A tyrosine sits on a helix in the middle of the binding site on this target, a transcriptional repressor from candidate-phyla bacteria. Around it lie aliphatic side chains, histidines, an arginine and strands bearing more tyrosines. The starting design is a 67-residue minibinder that meets this surface mainly with its first helix.

Target sequence: MQTTLLKERLKAHGMSITKPRTRIFEYFLMAERPVTIQELVAENNTIHYATIYRTIHSLMQAGVIQQVPIGFTYTYELSDVFKPHHHHVTCEVCHKSMIVHSRDIENLMHRVTIQAGMQPTRHHFEAYGICQACVSE

Starting binder sequence: GIRRLEVDVVDKSGGKIKLEVVILDVPKDIAFDRAMFGLFDALEEQGIDPDDVDWDATVASLRRALQ

The central tyrosine is the target's Tyr53. All structures and effects here are computational: a prediction, not an assay, decides each outcome. Substitutions are always in the binder, and each design is built on and compared with the best so far, called the parent.

## Design 1: I30L/R34Y

In the binder's first helix, Ile30 rests against target Thr73 and Tyr74, while Arg34 only grazes Gln67 and Tyr74. Against the parent, I30L/R34Y is predicted to be about equivalent, so it is set aside. Leu30 keeps only the Tyr74 contact, and Tyr34 hydrogen-bonds to Gln67. The two changes may offset each other, or both may matter little.

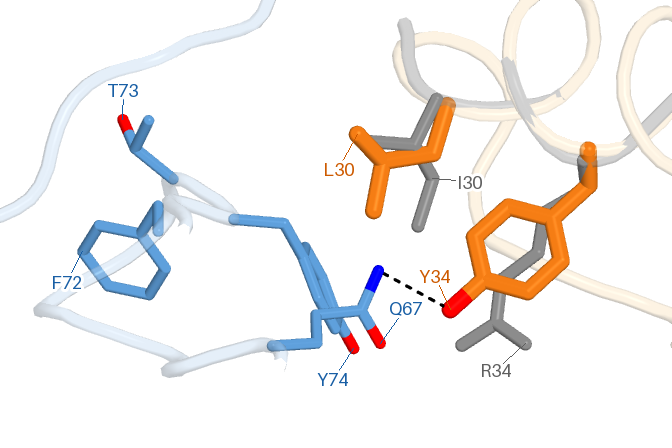
I30L/R34Y beside target Gln67, Thr73 and Tyr74, with old side chains gray, new ones orange and target residues blue. In every panel, a dashed line is a polar contact in that particular model; the text goes by what most predictions agree on, which may be fewer bonds.

## Design 2: D29E/I30M/F37H/P50N

Binder Asp29 brushes target Phe72, Ile30 meets Thr73 and Tyr74, and Pro50 lies against Arg54. Binder Phe37 sits among the target's Ile37, Tyr53, Ile56, His57 and Met60. The complex is likely far looser than the parent's, and the binder cannot be placed reliably. A polar imidazole in that largely hydrophobic pocket is my first suspect, though four simultaneous changes leave the cause open.

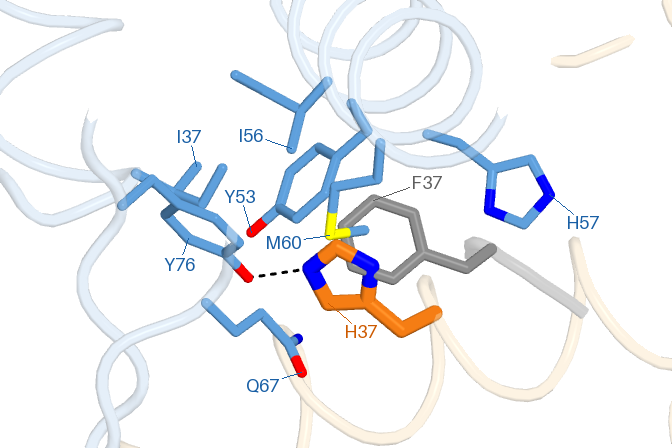
F37H among target Ile37, Tyr53, Ile56, His57 and Met60.

## Design 3: F40Y/P50L

Binder Phe40 lies across target Tyr53 and Arg54, and the loop residue Pro50 also touches Arg54. This variant has much lower predicted affinity, with no trustworthy binding geometry. The added hydroxyl may be hard to accommodate, or the loop may need proline's rigidity.

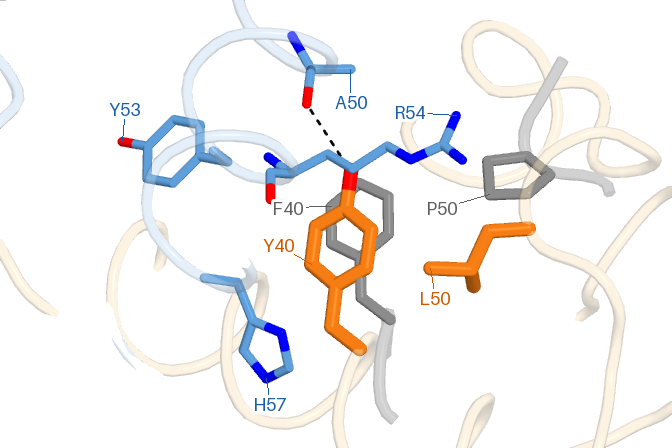
F40Y/P50L near target Tyr53 and Arg54.

## Design 4: M36G/F37N

Binder Met36 covers target Ala50 and Tyr53, next to Phe37 in its pocket. M36G/F37N is predicted to bind far more weakly than the parent, and its position on the target is uncertain. Both substitutions remove nonpolar surface, and glycine may also destabilize the helix.

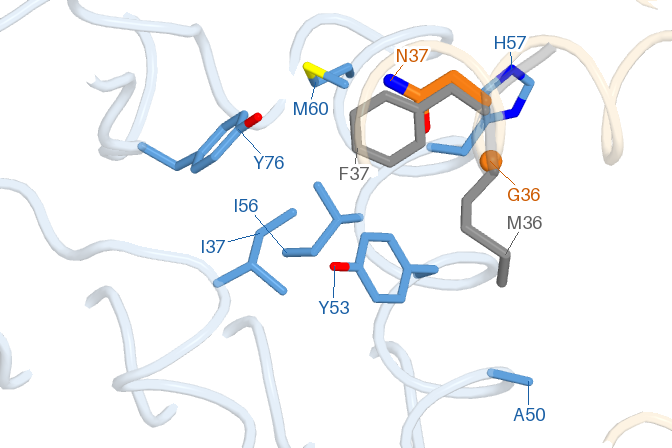
M36G/F37N laid onto the parent's pose, with target Ala50, Tyr53, Ile56 and Met60.

## Design 5: D29S/I30A

Binder Asp29 makes only glancing contact with target Phe72, and Ile30 leans on Thr73 and Tyr74. The complex bearing D29S/I30A is likely tighter, and this design becomes the parent. Ser29 hydrogen-bonds to the Phe72 backbone, while Ala30 still reaches Tyr74. Smaller side chains plausibly let this end of the helix settle against the target, although neither substitution is tested alone.

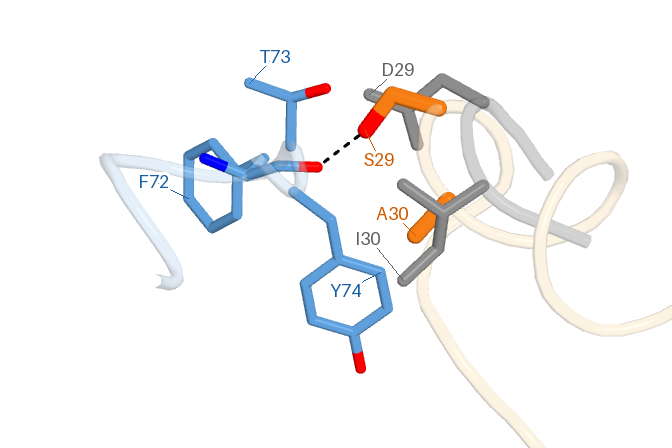
D29S/I30A beside target Phe72, Thr73 and Tyr74.

## Design 6: D49W/P50D

In the binder's loop, Asp49 just reaches target Arg54 and Pro50 rests against it. Predicted affinity is similar to the parent's, and the pair is not kept. Trp49 finds no lasting partner. Binder Asp50 and Glu44 form salt bridges with Arg54 as Asp51 loses its own, so the arginine seems simply to trade carboxylates. Proline is evidently replaceable here, which shifts some suspicion in design 3 toward F40Y.

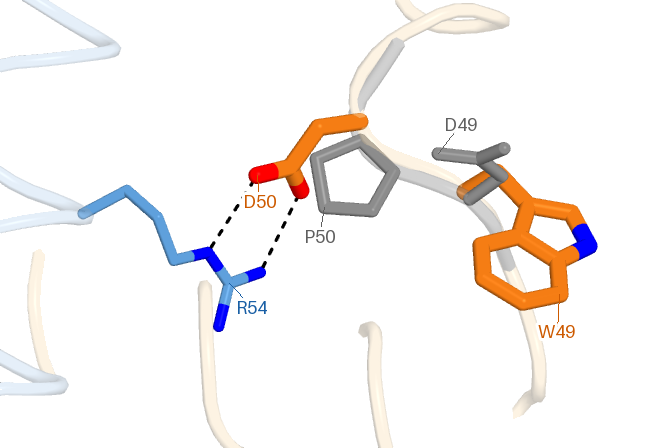
D49W/P50D near target Arg54.

## Design 7: F32H/D41Q

Binder Phe32 flanks target Tyr53, and Asp41 hydrogen-bonds to His57. Relative to the parent, F32H/D41Q is predicted to be much weaker, and no dependable complex emerges. Histidine offers Tyr53 a smaller, more polar ring, and glutamine removes the charge beside His57; either could be responsible.

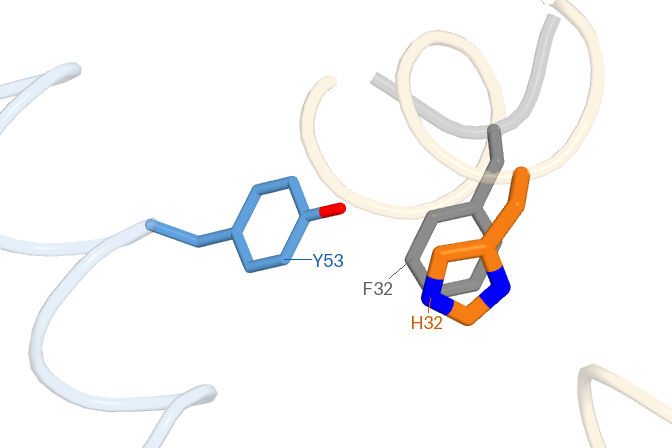
F32H next to target Tyr53.

## Design 8: R34M/Q46E

In the current parent, binder Arg34 lies against target Tyr74, while Gln46 has no persistent target contact. The resulting complex is likely tighter, and both substitutions are carried forward. Met34 also lies against Tyr74 and Glu46 stays off the target, so the contacts do not explain the gain. An uncharged chain may suit the ring better, or the lower net charge may help.

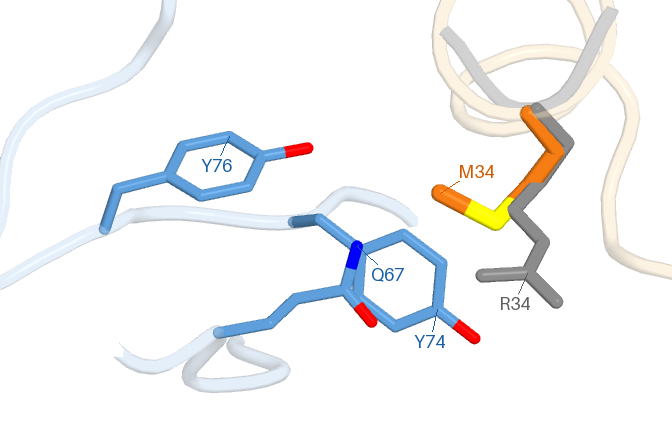
R34M near target Gln67, Tyr74 and Tyr76.

## Design 9: F37A/F40H

Binder Phe37 fills its pocket, now touching target Tyr76 too, and Phe40 spans Tyr53 and Arg54. The variant's predicted affinity is far lower, and its docking is unreliable. Alanine would leave the pocket mostly empty, while histidine makes the neighboring patch more polar.

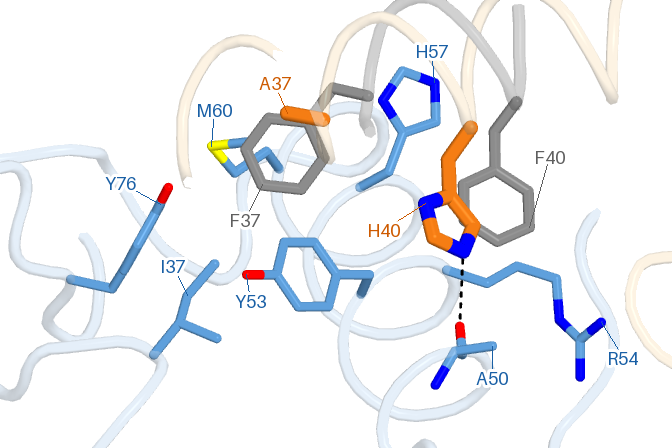
F37A/F40H facing target Ile37, Tyr53, Arg54, His57 and Met60.

## Design 10: V26I/F32I

Binder Val26, in a loop, skims target Tyr74, and Phe32 sits against Tyr53. V26I/F32I is predicted to be weaker than the parent. Ile26 still only skims Tyr74 and Ile32 hardly reaches Tyr53, though binder Asp56 gains a hydrogen bond to target Tyr49. The lost ring-to-ring contact is the likelier cause.

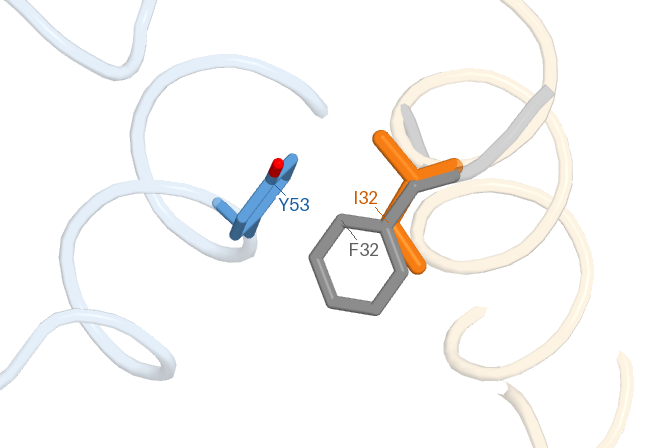
F32I next to target Tyr53.

## Design 11: D33L/D49E

Binder Asp33 touches target Tyr53 and hydrogen-bonds to both it and Tyr76; Asp49 is at the fringe of Arg54. The complex is likely much looser than the parent's. Leu33 contacts target Ile37, Tyr53 and Tyr74 but cannot make those hydrogen bonds, and Glu49 has no steady partner. Binder Phe37 loses target Ile37, Tyr53 and Ile56, which suggests that leucine unseats the neighboring ring. New contacts from binder Met36 to Ala50 and Asp56 to His48 do not compensate.

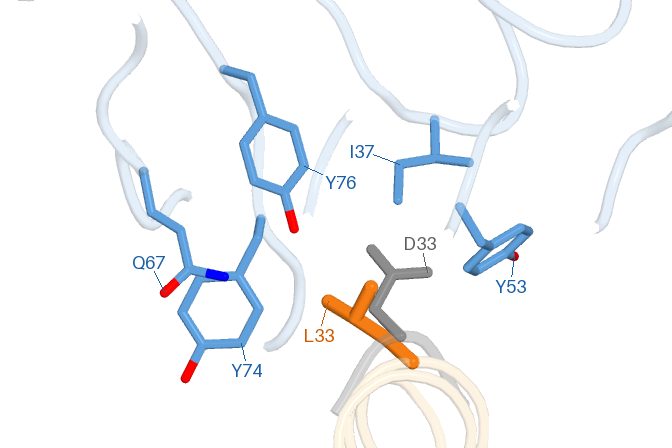
D33L among target Ile37, Tyr53, Tyr74 and Tyr76.

## Design 12: S29N/F37S

Binder Ser29 bonds to the backbone of target Phe72, and Phe37 occupies the pocket. This variant shows far lower predicted affinity and no convincing placement. A small hydroxyl side chain is probably a poor match for the target's Ile56 and Met60, though asparagine at 29 may contribute.

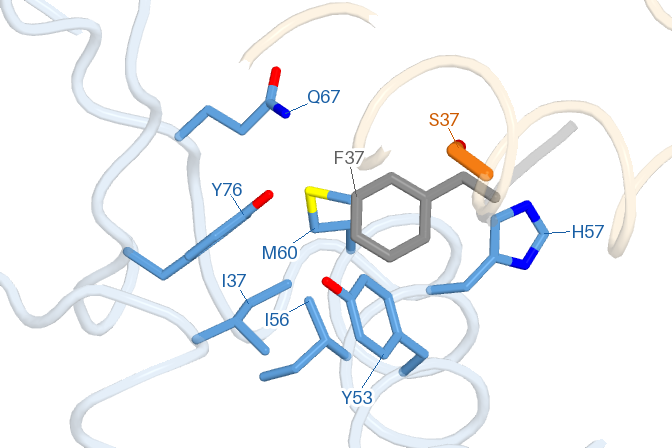
F37S facing target Ile37, Tyr53, Ile56, His57 and Met60.

## Design 13: S29G/F37P

The same binder residues change: Ser29 at the target's Phe72 backbone and Phe37 in the pocket. Against the parent, S29G/F37P is predicted to be far weaker, with the binding mode unresolved. Both side-chain interactions are removed, and proline probably distorts the helix as well.

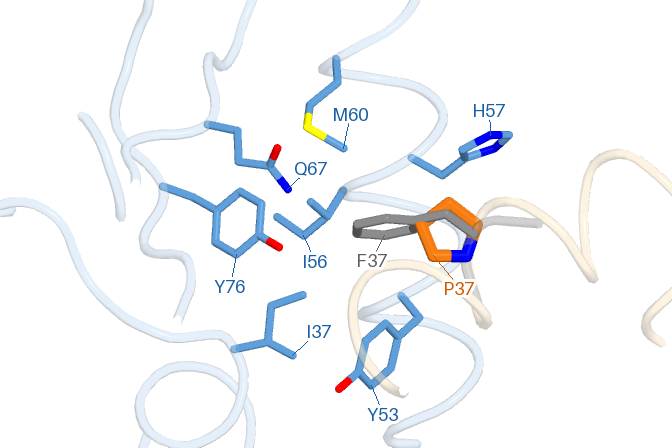
S29G/F37P shown at position 37 on the parent's pose, with target Tyr53, Ile56, His57 and Met60.

## Design 14: I17T/E20R/I23M/L24P

Binder Ile17, Glu20, Ile23 and Leu24 belong to the second strand, and none is in sustained contact with the target. The complex is likely tighter, making this the new parent. The replacements also stay clear of the target, but binder Ser29 gains a backbone hydrogen bond to Thr73. An indirect shift in how the helix is presented is plausible, but it cannot be assigned to any one substitution.

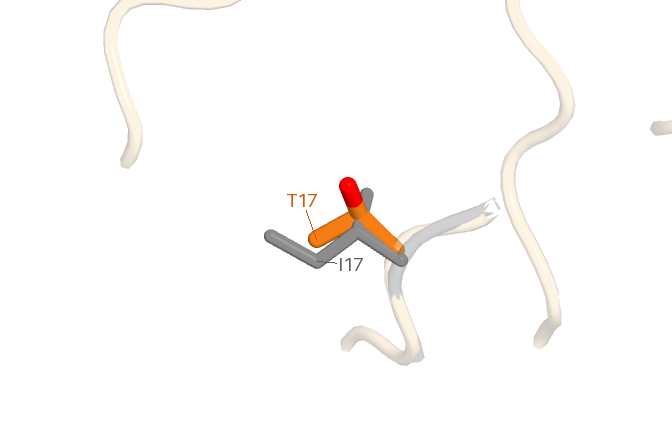
I17T, with no target residue close enough to be drawn.

## Design 15: F32Y/D51A

Binder Phe32 lies against target Tyr53, and Asp51 forms a salt bridge with Arg54. The variant's predicted affinity is similar, so the parent stays. Tyr32 preserves the ring contact, while Ala51 gives up the salt bridge. Binder Asp41 now also rests against His57, and Ser29 loses its bond to Thr73. Position 32 apparently accepts a hydroxyl, and the salt bridge looks dispensable here.

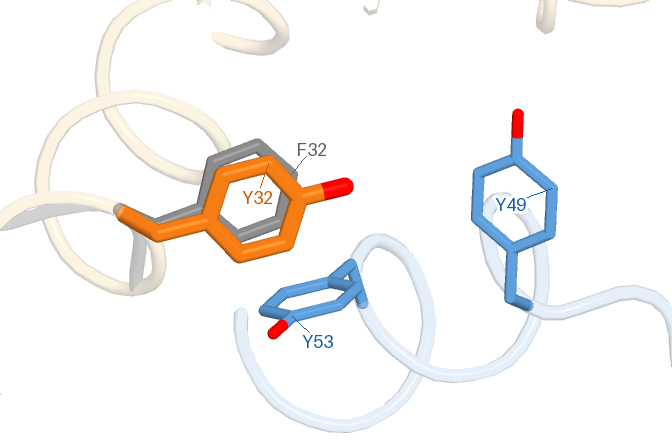
F32Y near target Tyr49 and Tyr53.

## Design 16: D33T/V59I

Binder Asp33 bridges target Tyr53 and Tyr76, and Val59 in the second helix touches Tyr49. D33T/V59I is predicted to be much weaker than the parent. Ile59 retains Tyr49, while Thr33 touches target Ile37 and Tyr53 without bonding to either tyrosine. The Ser29 bond to Thr73 also disappears. Threonine's hydroxyl seems unable to stand in for the carboxylate.

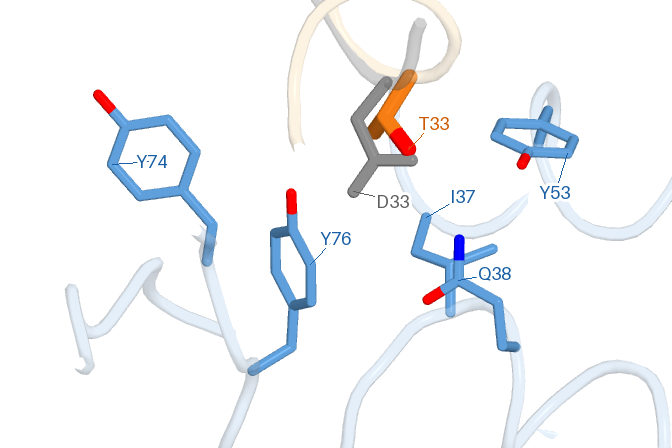
D33T among target Ile37, Tyr53, Tyr74 and Tyr76.

## Design 17: S29T/D33L

Binder Ser29 bonds to target Phe72 and Thr73, and Asp33 to Tyr53 and Tyr76. The complex is likely far looser than the parent's. Thr29 keeps Phe72 but loses Thr73. Leu33 again meets target Ile37, Tyr53 and Tyr74, while binder Phe37 loses Ile37, Tyr53 and Tyr76. The resemblance to design 11 points to leucine as the main cause.

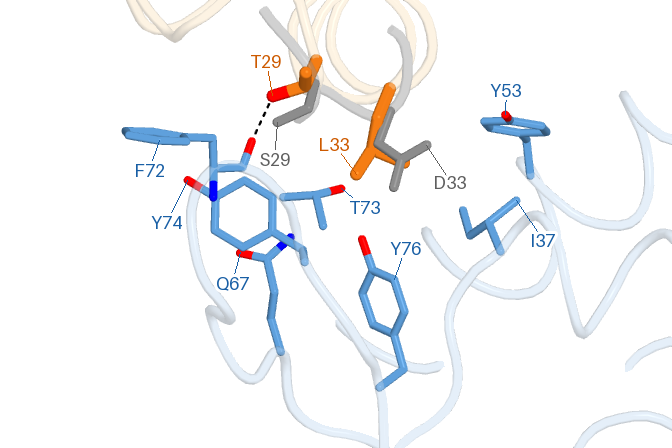
S29T/D33L near target Tyr53, Phe72, Thr73 and Tyr76.

## What the target wants

The best overall is design 14, which combines D29S/I30A, R34M/Q46E and I17T/E20R/I23M/L24P. It is predicted to bind far better than the starting design, with a confidently modelled interface.

Final binder sequence: GIRRLEVDVVDKSGGKTKLRVVMPDVPKSAAFDMAMFGLFDALEEEGIDPDDVDWDATVASLRRALQ

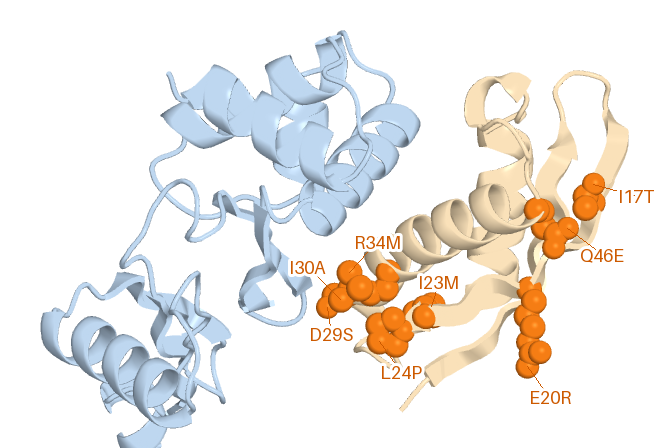
The final complex, with the target pale blue, the binder pale orange and side chains that differ from the start as orange spheres.

The predictions favor a first helix with phenylalanine at 37, filling the pocket of target Ile37, Tyr53, Ile56, His57, Met60 and Tyr76, and aspartate at 33, bonding to Tyr53 and Tyr76. Every design that replaces either fares far worse, though always alongside other changes. Target Tyr53 appears best flanked by phenylalanine or tyrosine at binder position 32, methionine at 36 and phenylalanine at 40. Binder Asp41 is worth keeping opposite His57, as are Trp55 and Val59, which cover the target's His48, Tyr49 and Ala50.

Toward target Phe72 to Tyr74, the predictions favor a small hydrogen-bonding residue at 29 paired with alanine at 30, and methionine suits 34. The binder loop facing Arg54 is more forgiving, and extra salt bridges there bring no predicted gain. The changes to avoid are small, polar or helix-breaking residues at 37, leucine or threonine at 33, and probably histidine or tyrosine at 40 and a branched aliphatic side chain at 32.